Target, a nucleotidyltransferase domain-containing protein: MMMERIEKVLEKHGEILFAYLYGSRARGDYNERSDIDVGVYLSRDFKPDVFYEARLSEEIEREAKVKNVEVVVLNNKPIRFLNQVLRYGKLILSRDEKERVKFETFITKTYIDMKPYFLEYDKLRFKNDR

Starting minibinder, 73 residues: MSEEDRRELEEIIRLMRRRVKESPRVRRALIKKLAEILPYAADEEELERAADEVIREAALQYFKARREAEAAQ

A model of the two together, with the target as the first chain:
Amino acid sequence: MMMERIEKVLEKHGEILFAYLYGSRARGDYNERSDIDVGVYLSRDFKPDVFYEARLSEEIEREAKVKNVEVVVLNNKPIRFLNQVLRYGKLILSRDEKERVKFETFITKTYIDMKPYFLEYDKLRFKNDR
Amino acid sequence: MSEEDRRELEEIIRLMRRRVKESPRVRRALIKKLAEILPYAADEEELERAADEVIREAALQYFKARREAEAAQ
């Protein structure tokens, strides 16, 4: 299975504490041209270089024999994005369950606390788009 | 930094330059980084210097990350 092949590639990277498949592939509404969106959470001691995501994307494509892989490092992404990954994504690797639970709890709690502000912002954005 | 370390770093730099030429994904990553650090008015010479600095910094970060991973074993 595609997810198992991707997991095996990610397992070789000790810096990856946990990872998610998200986007259209996680929801099951995709075609051959759809991106394979892979979110990785890295150890805080690891400093990825600017080409890290590109290298890992290409490694996954080569070794898992898939196309259109887009790796995203999750460590400093916005709360709204991370909430989408957690709600609609699928966990494909977890090396550190304690850190994963802390991360998911923090993101979920923060999103709930900020949700009224996101709704007000969206009202203004939709109004301005018209 | 040892002579051997310096040689390895230069090899990594050379490989990354080659990857920029050969890989659209690596080129897009470089372009994205350049757009973050350069003003919209940067000329070609500034662009070339900044690209070289980004590649060298990426190589150094990659080298350090490998050394730290090796030391942890």
């Amino acid at each position: 299975m595609m997810m198992e092949r991707i997991e095996k590639v990610l397992e070789k990277h000790g810096e990856i504490l946990f990872a998610y498949l998200y986007g259209s592939r996680a929801r099951g509404d995709y075609n051959e041209r759809s991106d394979i969106d892979v979110g990785v959470y890295l150890s805080r001691d690891f400093k990825p270089d600017v080409f890290y995501e590109a290298r890992l994307s290409e490694e996954i494509e080569r070794e898992a024999k898939v196309k259109n892989v887009e790796v995203v490092v999750l460590n400093n992404k916005p709360i709204r994005f991370l909430n989408q990954v957690l709600r609609y994504g699928k966990l494909i690797l977890s090396r550190d369950e304690k850190e994963r639970v802390k991360f998911e709890t923090f993101i979920t709690k923060t999103y709930i606390d900020m949700k009224p502000y996101f709704l007000e912002y969206d009202k203004l954005r939709f109004k301005n788009d018209r | 930094m040892s002579e051997e370390d310096r040689r390895e770093l230069e090899e990594i730099i050379r490989l990354m330059r080659r990857r920029v030429k050969e890989s659209p994904r690596v080129r897009r990553a470089l372009i994205k980084k350049l757009a973050e650090i350069l003003p919209y008015a940067a000329d070609e010479e500034e662009l070339e210097r900044a690209a070289d600095e980004v590649i060298r910094e990426a190589a150094l970060q990659y080298f350090k990350a490998r050394r730290e991973a090796e030391a942890a074993q």

The site centred on target Phe51, a helical residue surrounded by binder Met16, Val26, Ala29, Leu30, Ile55 and Ala58. Nearby, the acidic target residues Glu58 and Glu61 met binder arginines, while the binder's third helix lay along a target loop carrying Phe46, Lys47, Asp49 and Val50.

All structures and effects on binding were computed rather than measured. Each trial began from the template, meaning the best design so far. Residues below belong to the binder unless marked as the target's.

In the first trial, with leucine in place of Ser23 and glutamine in place of Tyr62, the predicted hold on the target loosened greatly. Ser23, in a loop, had hydrogen-bonded to target Glu58, and Tyr62 had rested against target Arg55. Leucine has no hydroxyl and glutamine no ring, so either loss could have mattered, but no reliable pose emerged to show which.

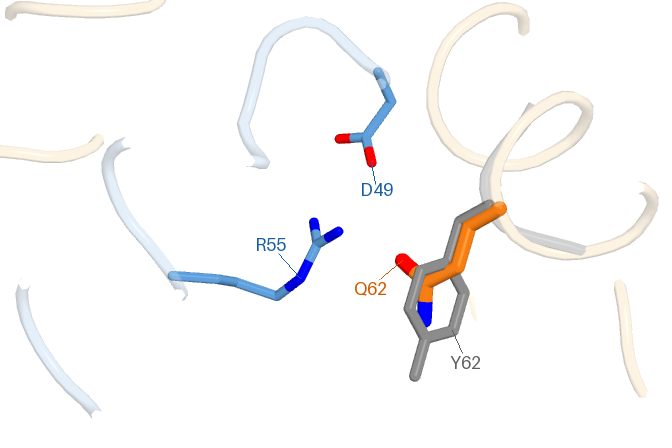
Glutamine in place of Tyr62, overlaid on the template's pose near target Asp49 and Arg55, with the old side chain gray, the new one orange and target residues blue. Throughout, dashed lines are the polar contacts of just the one model drawn; a bond that most other predictions lack is treated as absent in the text.

The next variant had glutamine in place of Arg25 and glutamate in place of Ile55, and the computed verdict was strongly destabilizing for binding. The binder could not be placed with confidence. Glutamine lacks the charge behind Arg25's salt bridges to target Glu58 and Glu61, and glutamate probably made a poor neighbour for target Phe51.

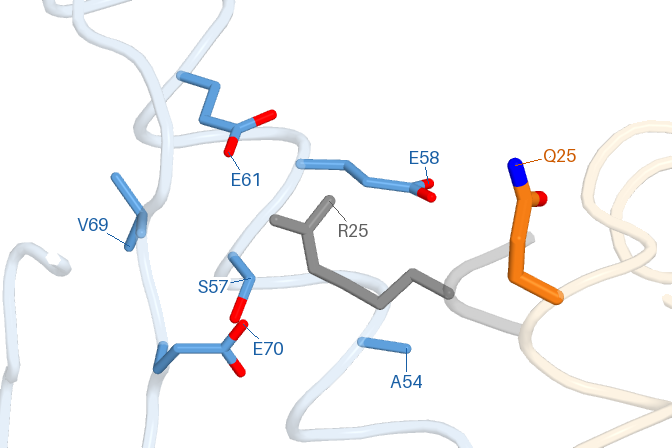
Glutamine in place of Arg25, overlaid on the template's pose near target Glu58, Glu61 and Val69.

With lysine in place of Arg25 and serine in place of Glu46, the binder was expected to bind more tightly. Lys25, in the second helix, kept the salt bridge to target Glu61 and the hydrogen bond to the backbone of target Val69, but traded target Glu58 for Glu70 as a partner. That pairing may have suited the acidic patch better, although Ser46, without a steady target contact, could have helped indirectly. This design became the template.

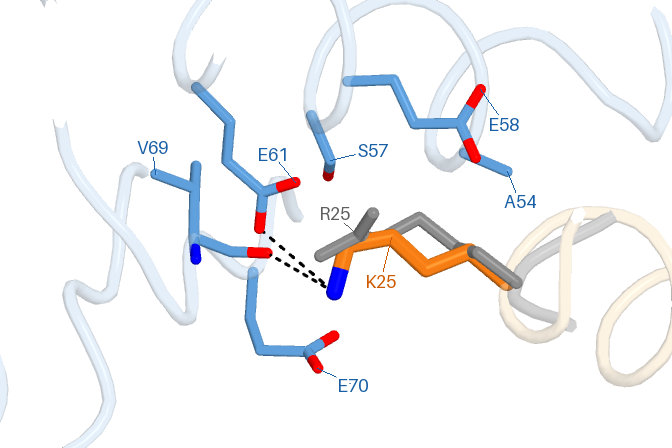
Lysine in place of Arg25, with target Glu58, Glu61, Val69 and Glu70.

With tyrosine in place of Leu9 and glutamate in place of Leu15, the modelled grip weakened sharply. Neither first-helix position touched the target steadily before or after, while Arg19 gained contact with target Arg55 and Lys25 with target Glu58. The contacts did not explain this result.

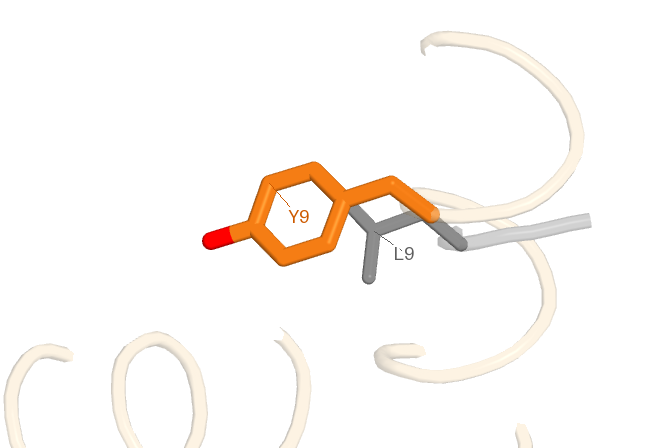
Tyrosine in place of Leu9, with no target residue close enough to draw.

Glutamate in place of Val20, together with tryptophan in place of Ile55, was predicted to destabilize binding severely. Both original side chains had touched target Phe51, and the variant had no dependable pose. A charge beside that ring, an oversized neighbour, or both may have spoiled the pocket.

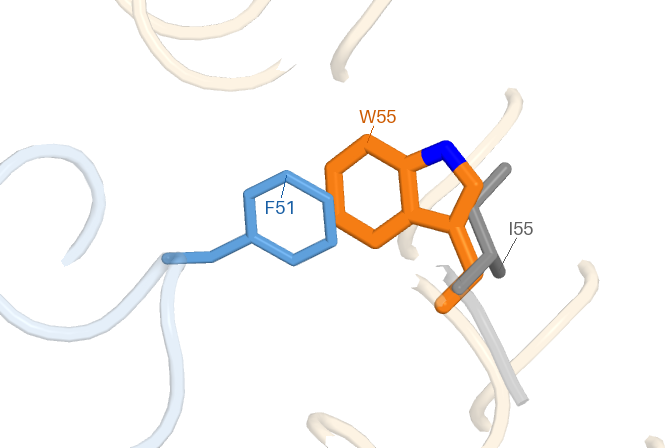
Tryptophan in place of Ile55, overlaid on the template's pose beside target Phe51.

With histidine in place of Ala58 and valine in place of Gln61, much weaker binding was expected. Both third-helix residues had lain against target Asp49, and Ala58 also against target Phe51. No trustworthy complex was obtained, but histidine plausibly needed too much room, and the shorter valine might not have reached the loop.

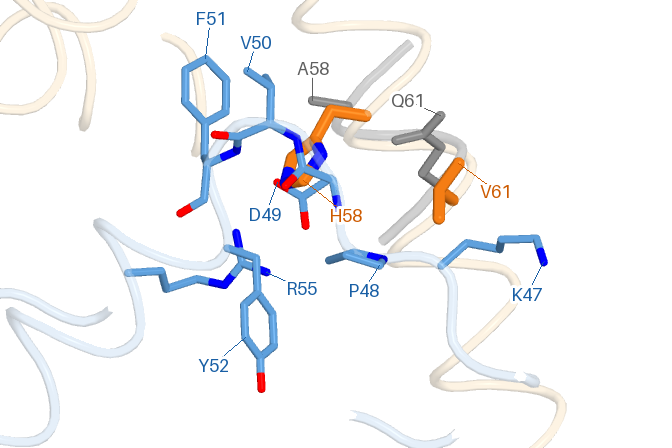
Histidine in place of Ala58 and valine in place of Gln61, overlaid on the template's pose near target Lys47, Asp49 and Phe51.

With isoleucine in place of both Val20 and Ala65, the predicted hold became far looser. Ile20 still met target Phe51 and Ile65 still met target Phe46. Elsewhere, Arg19 gained contact with target Arg55, but Ile55 lost target Phe51, suggesting that the added bulk disturbed the fit around the ring.

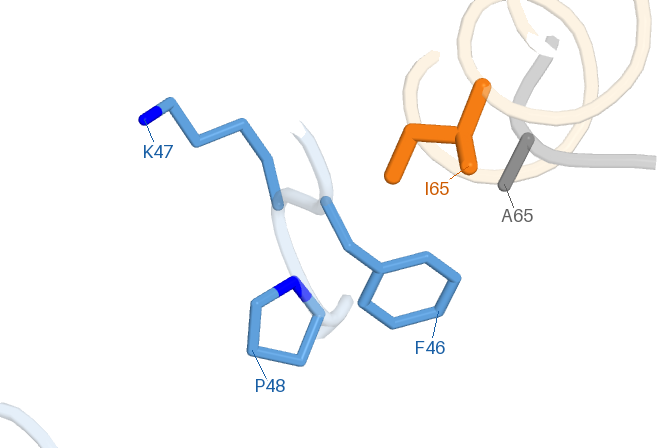
Isoleucine in place of Ala65, with target Phe46, Lys47 and Pro48.

For glutamate in place of Arg19 and leucine in place of Ala29, the computed verdict was a large loss of binding. The pose was uncertain, so the old contacts were the only guide. Glutamate would turn a salt bridge with target Glu58 into repulsion, and leucine could have crowded target Phe51.

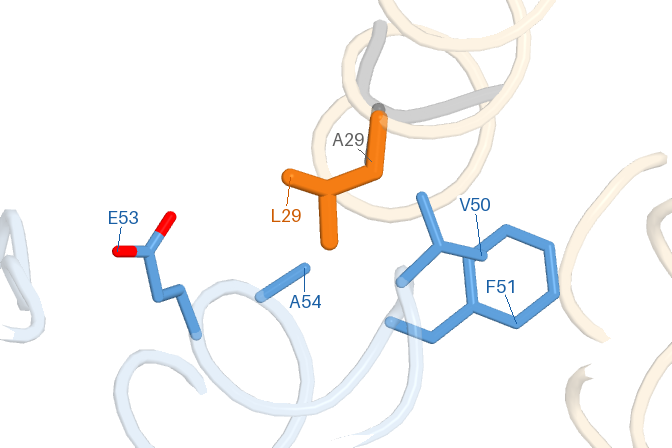
Leucine in place of Ala29, overlaid on the template's pose near target Val50, Phe51 and Ala54.

With glutamine in place of Leu30, the binder was expected to bind far less tightly. Leu30 had packed against target Phe51 from the second helix, and this substitution alone left no convincing pose. Glutamine is similar in size but polar, so the position appeared to need a hydrophobic side chain, whether for the contact or for the binder's own fold.

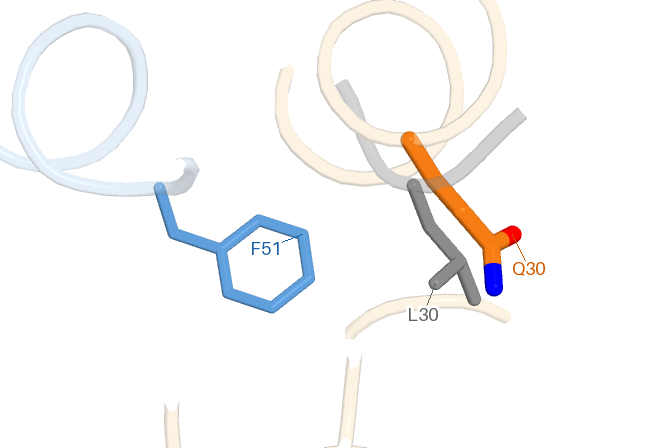
Glutamine in place of Leu30, beside target Phe51.

With phenylalanine in place of Arg19 and leucine in place of Ala65, the modelled hold slackened drastically. No reliable arrangement was found. As in the earlier trial at position 19, the charge that paired with target Glu58 was gone, though leucine may also have fitted badly beside target Phe46.

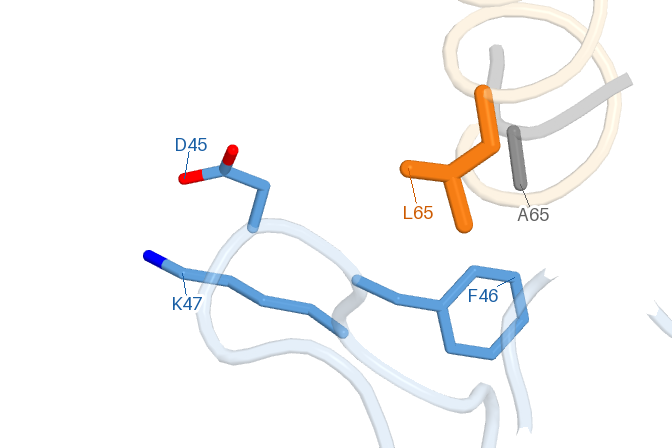
Leucine in place of Ala65, with target Asp45, Phe46 and Lys47.

Phenylalanine in place of Met16, with asparagine in place of Ala65, was predicted to stabilize binding. Phe16 kept the contact with target Phe51, now between two aromatic rings, and reached target Arg55. Asn65 stayed against target Phe46 and hydrogen-bonded to the backbone of target Lys47, which alanine's side chain cannot do. Gln61 also picked up target Lys47, and Lys25 touched target Glu58. Either substitution could have supplied the gain, and both entered the template.

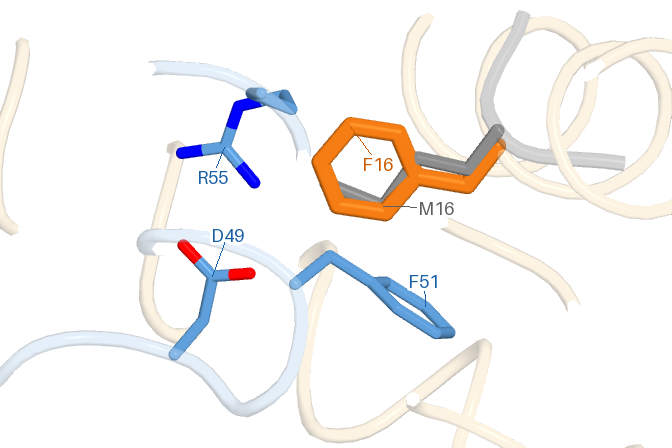
Phenylalanine in place of Met16, with target Asp49, Phe51 and Arg55.

With arginine in place of Lys25 and isoleucine in place of Asn65, binding was expected to be much weaker. The salt bridge to target Glu70 disappeared, as did both the hydrogen bond and Gln61's contact with target Lys47. Those interactions therefore looked valuable, though the two substitutions could not be weighed separately.

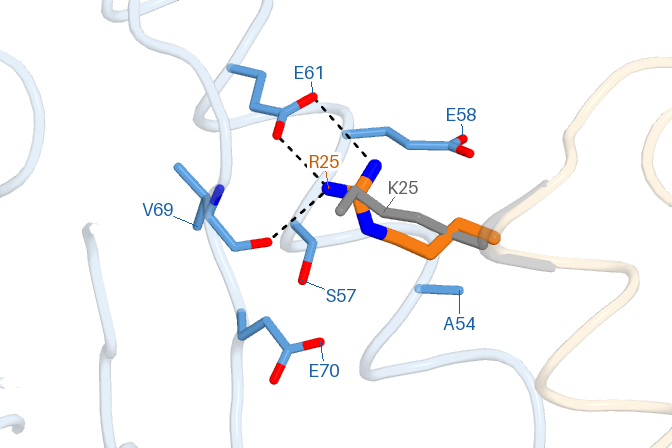
Arginine in place of Lys25, with target Glu58, Glu61, Val69 and Glu70.

With tyrosine in place of Val26, the predicted hold tightened. Valine had touched only target Phe51, whereas tyrosine extended from the second helix to target Ala54, Arg55 and Glu58 as well. Val54 gained target Val50, while Phe16 lost target Arg55 and Ala58 lost target Asp49. A ring with a polar tip seemed well suited to this boundary between hydrophobic and charged surface, and Tyr26 joined the template.

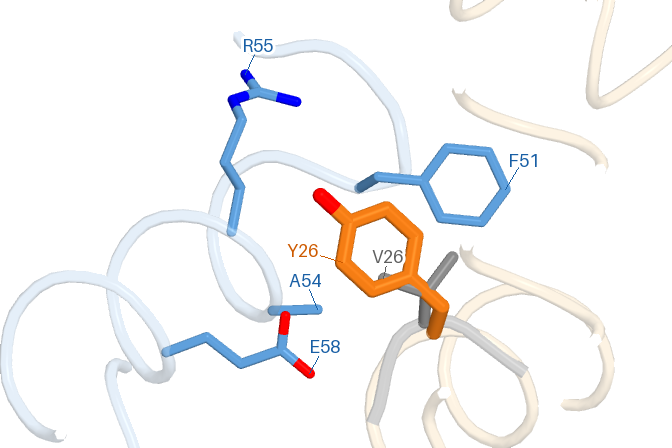
Tyrosine in place of Val26, with target Phe51, Ala54, Arg55 and Glu58.

Valine in place of Tyr26 and alanine in place of Asn65 were together computed to be heavily destabilizing for binding. Restoring these starting residues removed tyrosine's broad coverage and the hydrogen bond to target Lys47, along with target contacts from Val20, Val54 and Gln61. Phe16 and Ala58 recovered their earlier contacts, which apparently could not compensate.

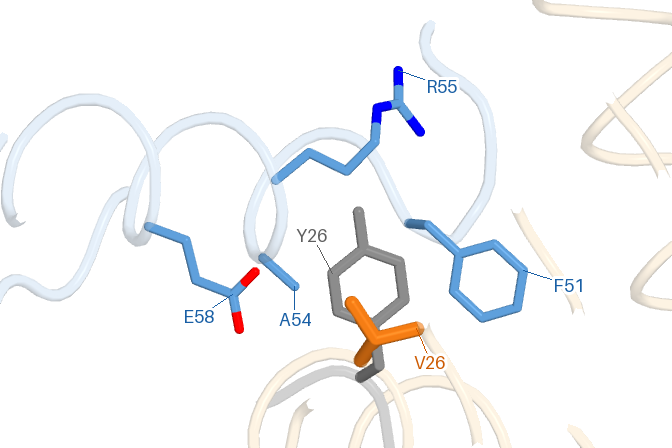
Valine in place of Tyr26, with target Phe51, Ala54, Arg55 and Glu58.

With methionine in place of Ala58 and tyrosine in place of Asn65, the binder was expected to bind far more weakly. Met58 added contacts with target Asp49 and Val50, but Tyr65 only grazed target Phe46 and lacked the backbone hydrogen bond. Val54 lost target Val50 and Gln61 lost target Lys47, so the larger side chains may have unseated the third helix.

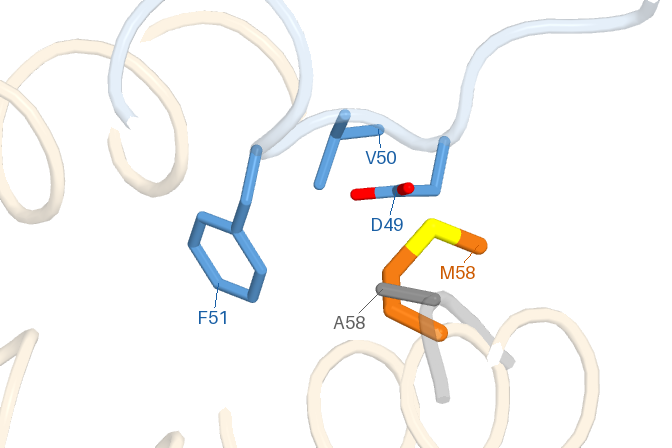
Methionine in place of Ala58, with target Asp49, Val50 and Phe51.

With valine in place of Ile55, the modelled hold was about unchanged. Valine, also branched and hydrophobic but one carbon smaller, still met target Phe51, which probably explained the tolerance. The template kept isoleucine.

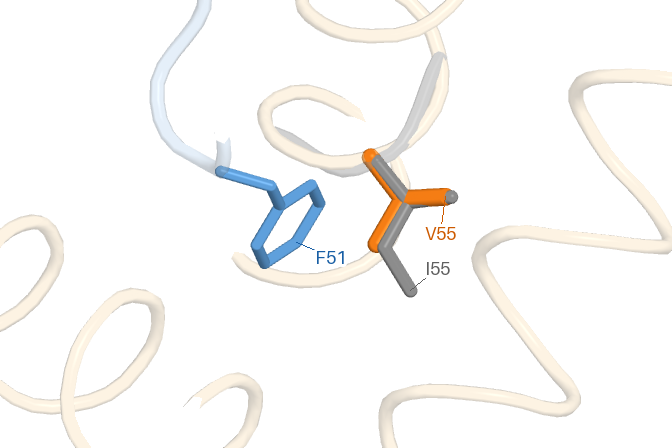
Valine in place of Ile55, beside target Phe51.

For glutamine in place of Ala58 and arginine in place of Asn65, the prediction was a steep drop in binding. Arg65 preserved asparagine's contacts, and new hydrogen bonds reached the target backbone, from Gln58 to target Val50 and from Gln61 to target Lys47 and Pro48. However, Lys25 lost its bonds to target Val69 and Glu70, and Val54 lost target Val50. Gains along the loop seemed to come at the expense of the acidic patch.

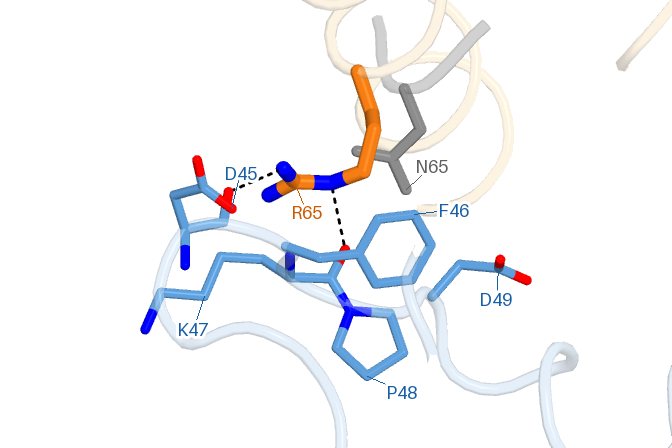
Arginine in place of Asn65, with target Phe46, Lys47 and Pro48.

The best design overall carried Phe16, Lys25, Tyr26, Ser46 and Asn65, and was predicted to bind far better than the start, with a confidently modelled interface.

Final sequence: MSEEDRRELEEIIRLFRRRVKESPKYRRALIKKLAEILPYAADEESLERAADEVIREAALQYFKNRREAEAAQ

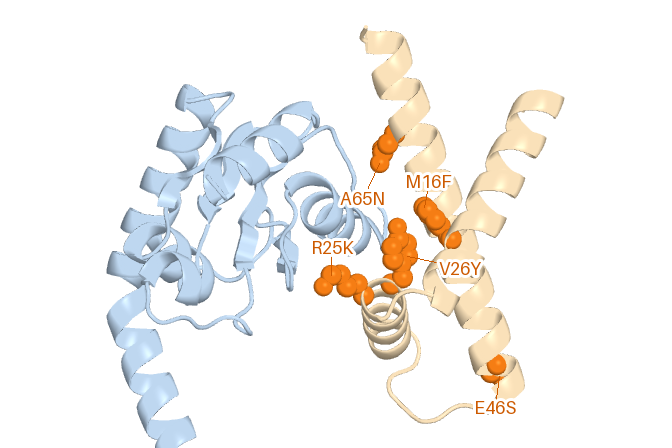
The final complex, with the target pale blue, the binder pale orange and side chains that differ from the start as orange spheres.

The predictions favored a close-fitting hydrophobic pocket around target Phe51, built from Phe16, Val20, Tyr26, Ala29, Leu30, Ile55 and Ala58. Single substitutions gave the clearest evidence: tyrosine beat valine at 26, leucine far outdid glutamine at 30, and either isoleucine or valine served at 55.

Around that pocket, the favored designs matched target Glu58 with Arg19's positive charge and Ser23's hydroxyl, and target Glu61 and Glu70 with lysine at 25. Arg28 also paired with target Glu70, and Tyr62 lay against target Arg55. Along the target loop, the preferred arrangement had a compact hydrogen-bonding asparagine at 65, supported by Gln61.

The things to avoid came mostly from paired substitutions and were therefore less certain: acidic side chains in the pocket, loss of positive charge at 19 or 25, extra bulk at 29, 55 or 58, and large or hydrophobic replacements for Asn65. The predictions favored added contacts when the pocket, the acidic patch and the loop all stayed well engaged.